# Fitting a minibinder to a DUF3805 domain-containing protein

This site on the DUF3805 domain-containing protein from Eubacteriales posed a mixed chemical problem. A binder had to cover a hydrophobic face, satisfy an exposed strand edge and accommodate a rim of acidic loops. All structures and binding effects described here were computed, not measured.

Target sequence: MQQNHNGYLNYELPESWCAEENEDQLVLYNPNGEGAMVLSFFNVLSNEMSLEEQIIVMAKKFLDKNAIKLKGSLILVNTEEGKTVLYGEGTTCDAWFMKLWLVAKKRKIVFATYESEQKTDEIKICDSIVNSFCFVYGNF

Starting binder, 87 residues: MRRRASGEAARRALRRAARRSRFARRALREAEADDGGDADDDADSSYFLILPYFPFLFRDSSSASRLFSRIRRRASRYLARLGLELV

Modelled complex:
């Protein structure tokens, strides 16, 4: 089912999933599922850094502050729709599964995280939700 | 395999994130402590410590809301140096 967050982002959410707003963040989860996604939203105000550099810095700071041990490396992709996506996965210091995505286009960035006690097929649904992200521009 | 565990697993994950937030809050208080003045960059970037746990950190406390507001103000300085603004 297509959803719109505050005229900022459109995304596809499965019927079995819930969306909850909490201050500056959006939480997505299946009540019968394994973990939860948390989305945070940023506007780009300056062009001193490229979008790629900005999201890499954000991701590295996040990983450092939360002591996340990456499995492999962060992966950067530019999509045909013009989005820049940085993603990676790993484990927390107490051995939980964590995945992050930073999705950017023009002057907007969404930082999405998912955490669960262990990696399950639910992550495929998370990937599908993130892949559906579409930034809203203008008044239409 | 039929269990009620799926819904409870998601709720457990959310509650465990809340418990981990106690560690994050302690680290933030240590950075806020006025005993250095040298930790401004670290305190300014502390928002990234609470990102995965914030919805669960301060749910039931008005005093915790004031702590979040201070974190937001400090984070804004760090994000501005990156050319960014929280939405």
């Amino acid at each position: 089912m297509q959803q719109n967050h505050n005229g900022y982002l459109n995304y596809e959410l499965p019927e079995s999933w819930c969306a909850e707003e909490n201050e500056d963040q959006l939480v997505l989860y299946n009540p019968n599922g394994e973990g939860a996604m948390v989305l945070s939203f940023f506007n780009v105000l300056s062009n001193e850094m490229s979008l790629e550099e900005q999201i890499i810095v954000m991701a590295k700071k996040f990983l450092d502050k939360n002591a996340i041990k990456l499995k492999g490396s962060l992966i950067l992709v530019n999509t045909e729709e013009g989005k820049t996506v940085l993603y990676g996965e790993g484990t927390t210091c107490d051995a939980w599964f964590m995945k992050l995505w930073l999705v950017a286009k023009k002057r907007k960035i969404v930082f999405a995280t998912y955490e669960s006690e262990q990696k399950t097929d639910e992550i495929k649904i998370c990937d599908s939700i993130v892949n559906s992200f579409c930034f809203v521009y203008g008044n239409f | 395999m039929r269990r009620r565990a799926s819904g409870e697993a998601a709720r457990r994950a959310l509650r465990r994130a809340a418990r981990r937030s106690r560690f994050a809050r302690r680290a933030l208080r240590e950075a806020e402590a006025d005993d250095g003045g040298d930790a401004d960059d670290d305190a300014d970037s502390s928002y990234f410590l609470i990102l995965p746990y914030f919805p669960f950190l301060f749910r039931d406390s008005s005093s915790a809301s004031r702590l979040f507001s201070r974190i937001r103000r400090r984070a804004s300085r760090y994000l501005a140096r990156l050319g960014l603004e929280l939405v």

Each mutant was compared with the baseline, the best design up to that point.

## Helix 1 and the target's loops

A to R at position 13 and R to M at position 16 were evaluated together, and the predicted effect on binding was favorable. Binder A13 had rested on target W96, whereas R13 hydrogen-bonded to the backbone of target P31. Binder R16 had only grazed target E117, while M16 lay against target G35 and W96. Methionine plausibly suited the indole, though neither substitution was isolated. Both were carried forward.

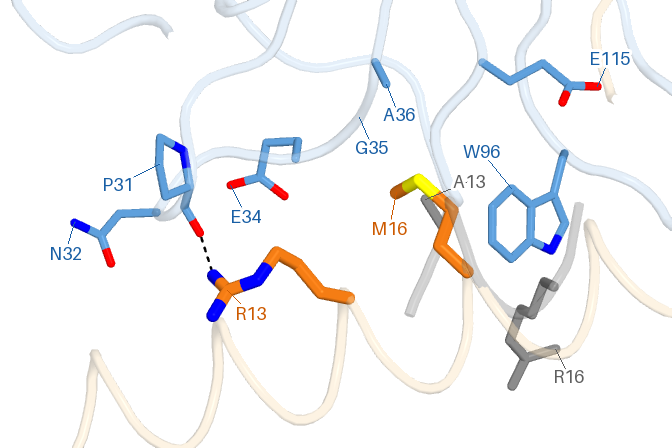
A to R at position 13 and R to M at position 16 near target P31, G35 and W96, with old side chains gray, new ones orange and target residues blue. Throughout, dashed lines are the polar contacts of just the one model drawn; the text follows the consensus of the predictions, so the two can differ.

## Helices 2 and 3 across the hydrophobic face

With L to Y at position 51, predicted affinity was severely compromised. The leucine had contacted target S40 and F111, its backbone bonding to target Q25. The tyrosine instead hydrogen-bonded to target D24, and the binder shifted, losing contacts with target G33, E34 and E117. The larger ring apparently fitted poorly in this sequence context.

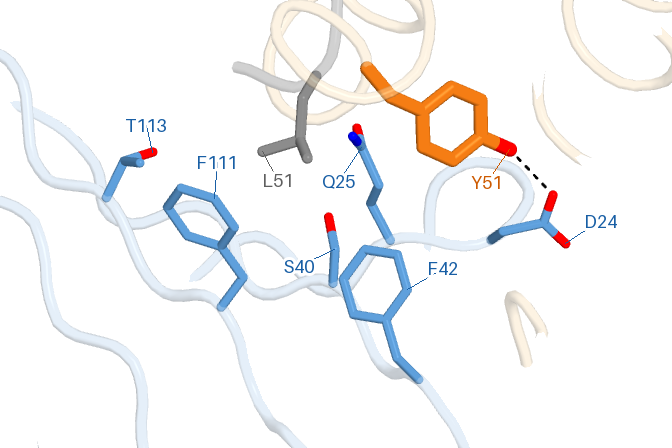
L to Y at position 51, with target D24, Q25, S40 and F111.

The modeled complex suggested that Y to F at position 78 loosened binding. Either ring lay against target K61, so the local contacts did not explain the loss. Elsewhere, binder F48 exchanged target K61 for F42, and binder D42 lost its backbone hydrogen bond to target K65. The tyrosine stayed.

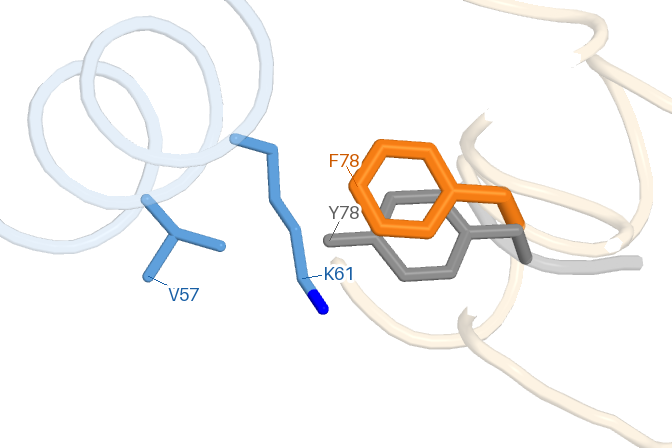
Y to F at position 78, with target V57 and K61.

For L to V at position 49, L to Y at position 51 and P to L at position 52, the prediction was favorable. Position 49 extended its contact from target K65 to K61 and F62, and position 52 added target F111 to F62. Binder Y51 now preserved the backbone bond to target Q25. L52 may have made the tyrosine acceptable by taking over the packing against target F111. This mutant became the baseline.

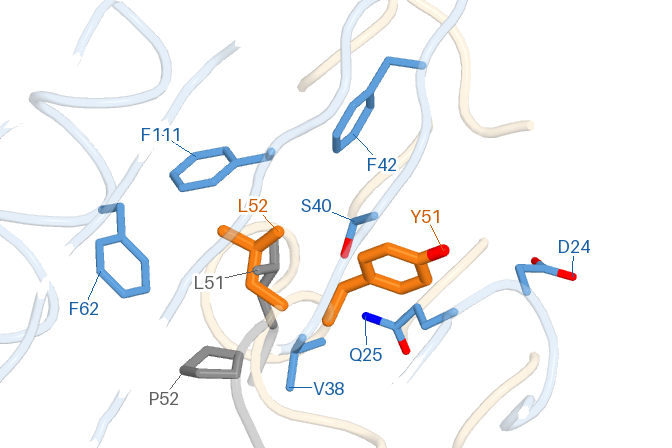
L to Y at position 51 and P to L at position 52, with target Q25, F62 and F111.

With R to F at position 19, F to Y at position 48 and E to D at position 85, predicted affinity was essentially unaltered. Position 19 lost its salt bridges to target D94 and E115. Position 48 left target F42 and F111 but hydrogen-bonded to the backbone of target M58, and binder D85 retained backbone pairing with target N43. Gains and losses may have canceled, and the baseline stood.

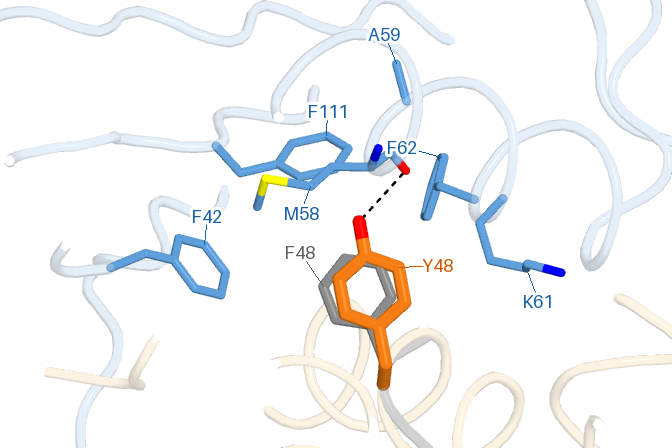
F to Y at position 48, with target F42, M58, K61 and F111.

Modeling indicated that R to A at position 13, Y to L at position 51 and P to L at position 55 weakened binding. The alanine let go of target Y29 and P31, and binder L51 only brushed target Q25. Binder P55 had nestled among target N22, Q25, V27 and V38, where leucine made little contact. Any of these losses could have mattered.

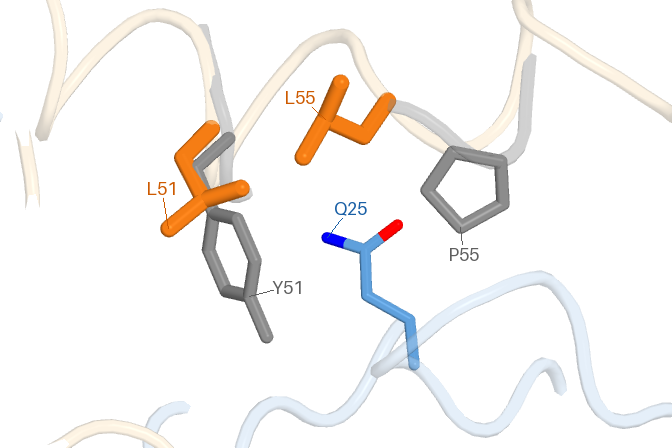
Y to L at position 51 and P to L at position 55 near target Q25, with the old binder laid onto the new pose.

F to Q at position 23, F to N at position 48 and F to L at position 68 drew a strongly unfavorable prediction. No reliable bound arrangement emerged. Previously, binder F23 had touched target N66, binder F48 had covered target F42, M58 and F111, and binder F68 had met target E23 and D24. A small amide at hydrophobic position 48 was a plausible but unproven cause.

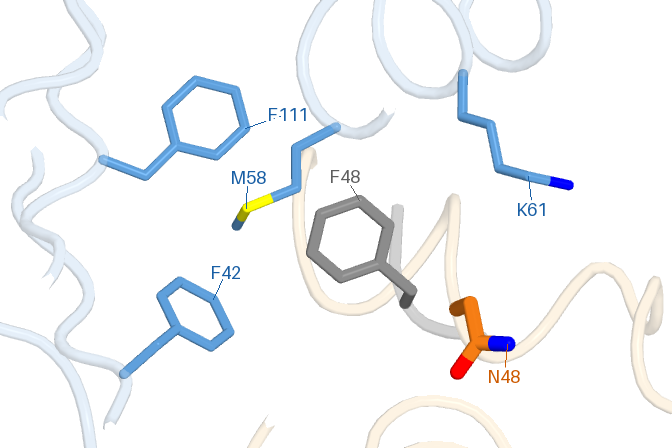
F to N at position 48, with target F42, M58 and F111.

## The edge strand and the polar rim

With R to N at position 12 and L to H at position 84, expected affinity fell sharply. The binder could not be placed with any certainty. Its R12 had formed a salt bridge with target E34, and its L84 had sat among target V44, Q54, M58 and I109. Losing the charge, burying a polar imidazole, or both could have been responsible.

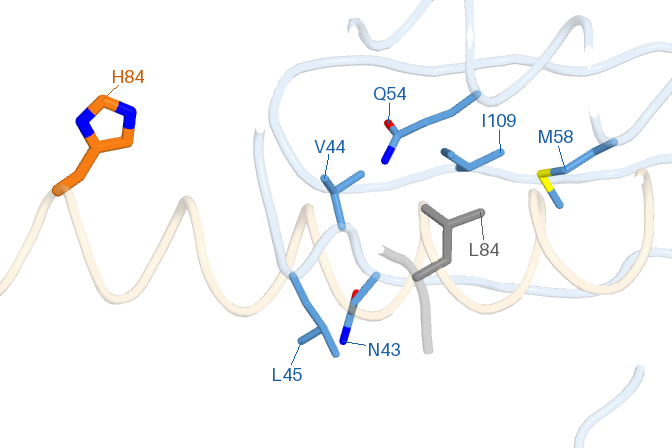
L to H at position 84 near target V44, Q54, M58 and I109, with the mutant laid onto the earlier pose.

In the model, R to W at position 15 and D to W at position 42 left binding about the same. The respective salt bridges to target E117 and K65 disappeared. Binder W15 found no lasting partner, but W42 leaned on target K65 and bonded to it through the backbone, perhaps compensating. Neither was kept.

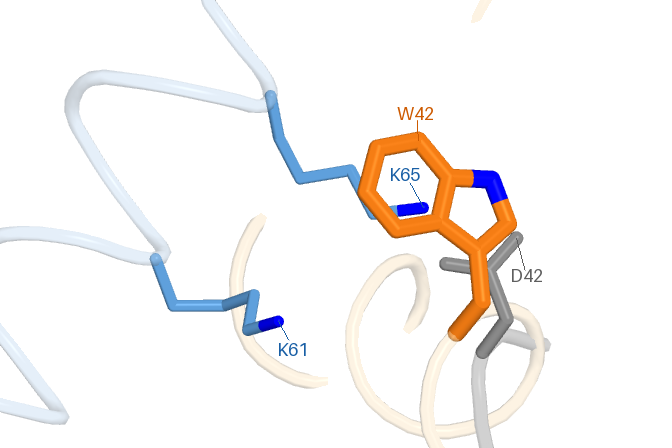
D to W at position 42, with target K61 and K65.

P to Q at position 55, L to V at position 84 and E to I at position 85 were assessed together, and the computed effect was highly unfavorable. The resulting pose was too uncertain to interpret. The substitutions altered both the proline seated on target V27 and V38 and the strand running beside target N43 to L45, so the cause could not be assigned.

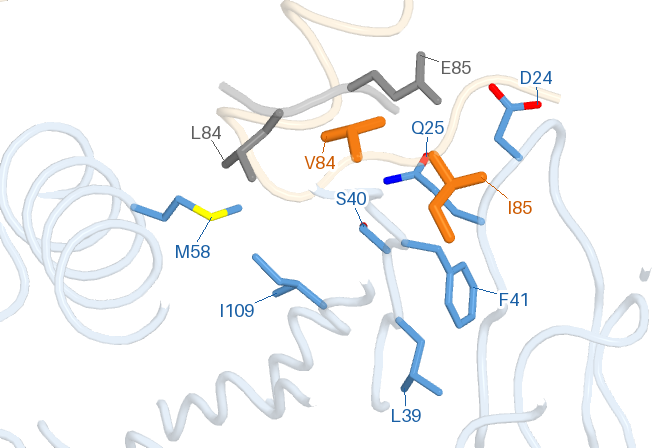
L to V at position 84 and E to I at position 85, with target F41, M58 and I109 and the mutant laid onto the earlier pose.

With F to L at position 23, predicted affinity improved. The phenylalanine had rested on target N66, while the leucine merely skimmed target D94. Binder R19, a helical turn away, gained a hydrogen bond to target T92, so the smaller side chain may have helped indirectly by letting helix 1 settle. L23 joined the baseline.

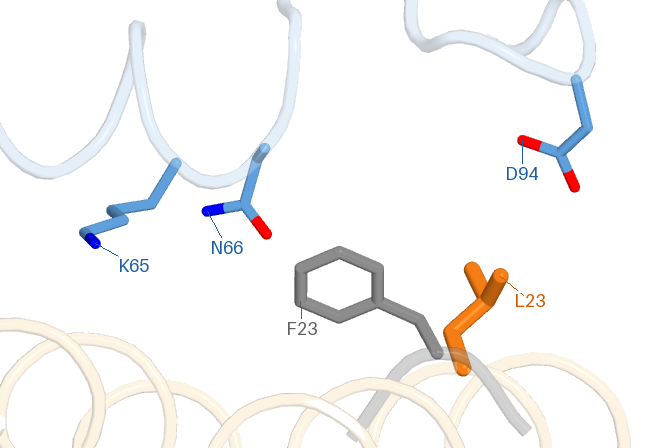
F to L at position 23, with target K65, N66 and D94.

The modeled complex suggested that F to Y at position 68, Y to F at position 78 and L to V at position 84 made little difference to binding. Position 68 kept target E23 but lost D24, and position 78 stayed on target K61. The valine retained target Q54 and traded V44, M58 and I109 for F42. A smaller aliphatic residue thus seemed tolerable in this combination, but the baseline was unchanged.

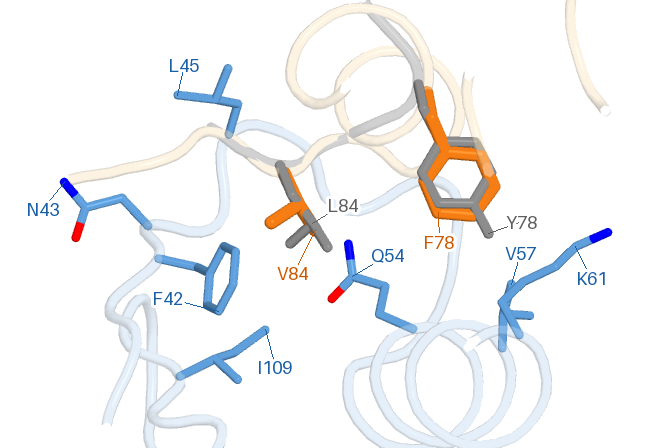
L to V at position 84 and Y to F at position 78, with target F42, Q54, K61 and I109.

## The acidic patches and the periphery

For R to E at position 19, Y to F at position 51 and F to Q at position 56, the prediction was strongly unfavorable. Binder R19 had bridged target D94 and E115, whereas glutamate put a like charge beside D94. Binder F51 kept the backbone bond to target Q25, and position 56 lost target V38. Since a mutant with phenylalanine at 19 had been tolerated, repulsion or lost packing seemed likelier causes than the missing salt bridges alone.

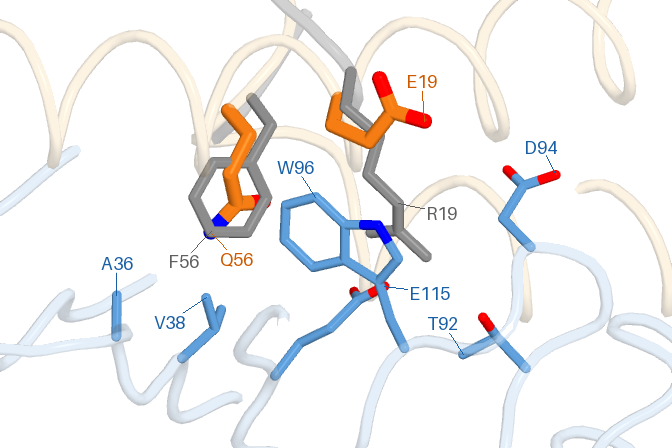
R to E at position 19 and F to Q at position 56, with target V38, D94, W96 and E115.

With A to R at position 10, computed affinity was effectively unaltered. Neither side chain engaged the target persistently, consistent with an exposed position. The alanine remained.

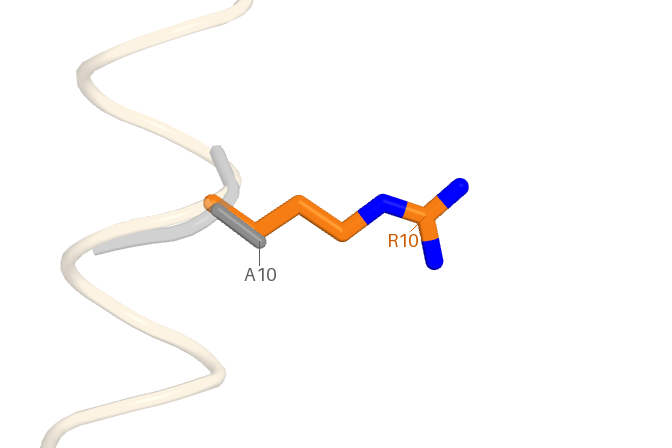
A to R at position 10, with no target residue near enough to draw.

Modeling suggested that F to K at position 68 and V to Y at position 87 did not appreciably change binding. The lysine replaced packing against target E23 and D24 with a salt bridge to E23. The tyrosine kept backbone pairing with target F41 and bonded to the backbone of target N6, but lost target F42 and N43. These looked like even trades, and neither was retained.

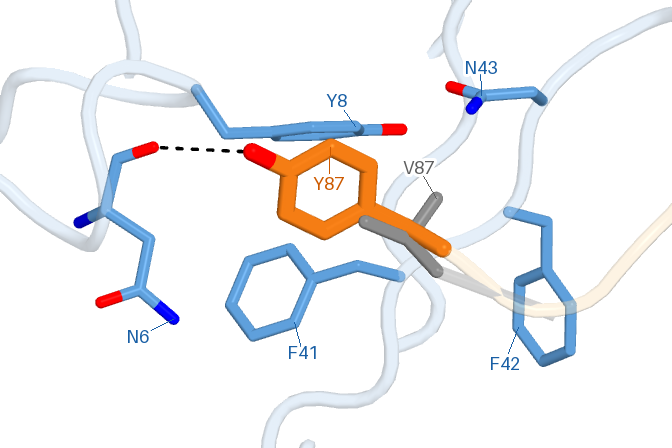
V to Y at position 87, with target N6, Y8 and F41.

A to R at position 10 and R to P at position 22 gave an unfavorable prediction. Both positions gained contacts, binder R10 with target P31 and binder P22 with target C93 and D94, yet binder R12 lost its salt bridge to target E34. Because R10 alone had been neutral, suspicion fell on the proline, which may have distorted helix 1.

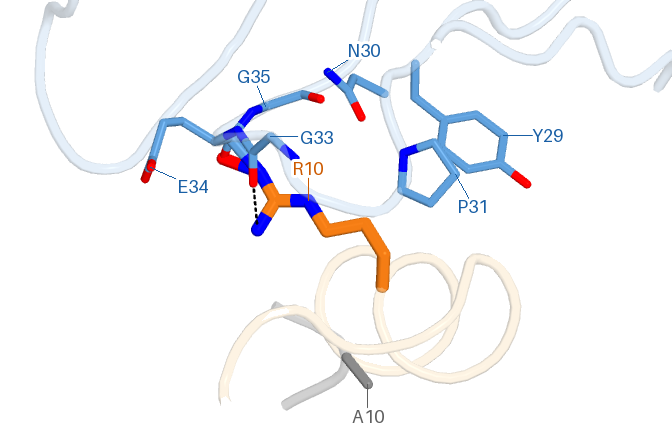
A to R at position 10, with target P31, G33 and E34.

## The whole interface

The best design carried R13, M16, L23, V49, Y51 and L52, and was predicted to bind far better than the start.

Final sequence: MRRRASGEAARRRLRMAARRSRLARRALREAEADDGGDADDDADSSYFVIYLYFPFLFRDSSSASRLFSRIRRRASRYLARLGLELV

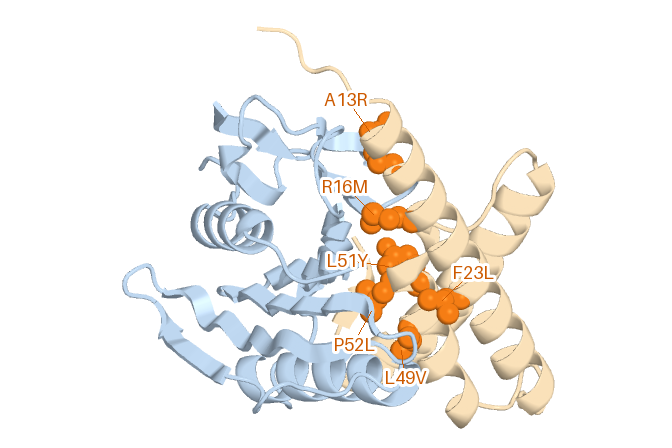
The final complex, with the target pale blue, the binder pale orange and side chains that differ from the start as orange spheres.

The predictions favored a hydrophobic center, with binder F48, V49 and L52 covering target F42, M58, F62 and F111, and binder P55 and F56 over target V38. Tyrosine at 51 was favored only alongside V49 and L52. At the edge, they favored binder residues 83 to 87 pairing with the target's backbone from F41 to S46, with an aliphatic side chain at 84. On helix 1, they favored methionine at 16 against target W96, arginine at 13 reaching target P31, and leucine at 23. Binder arginines 12, 15, 19 and 20 complemented the acidic rim, although 15 and 19 could be replaced in some combinations.

The warnings came mostly from combined substitutions and were therefore less certain. The predictions disfavored an acid at 19, proline at 22, loss of proline at 55, and polar replacements such as asparagine at 48, glutamine at 56 or histidine at 84.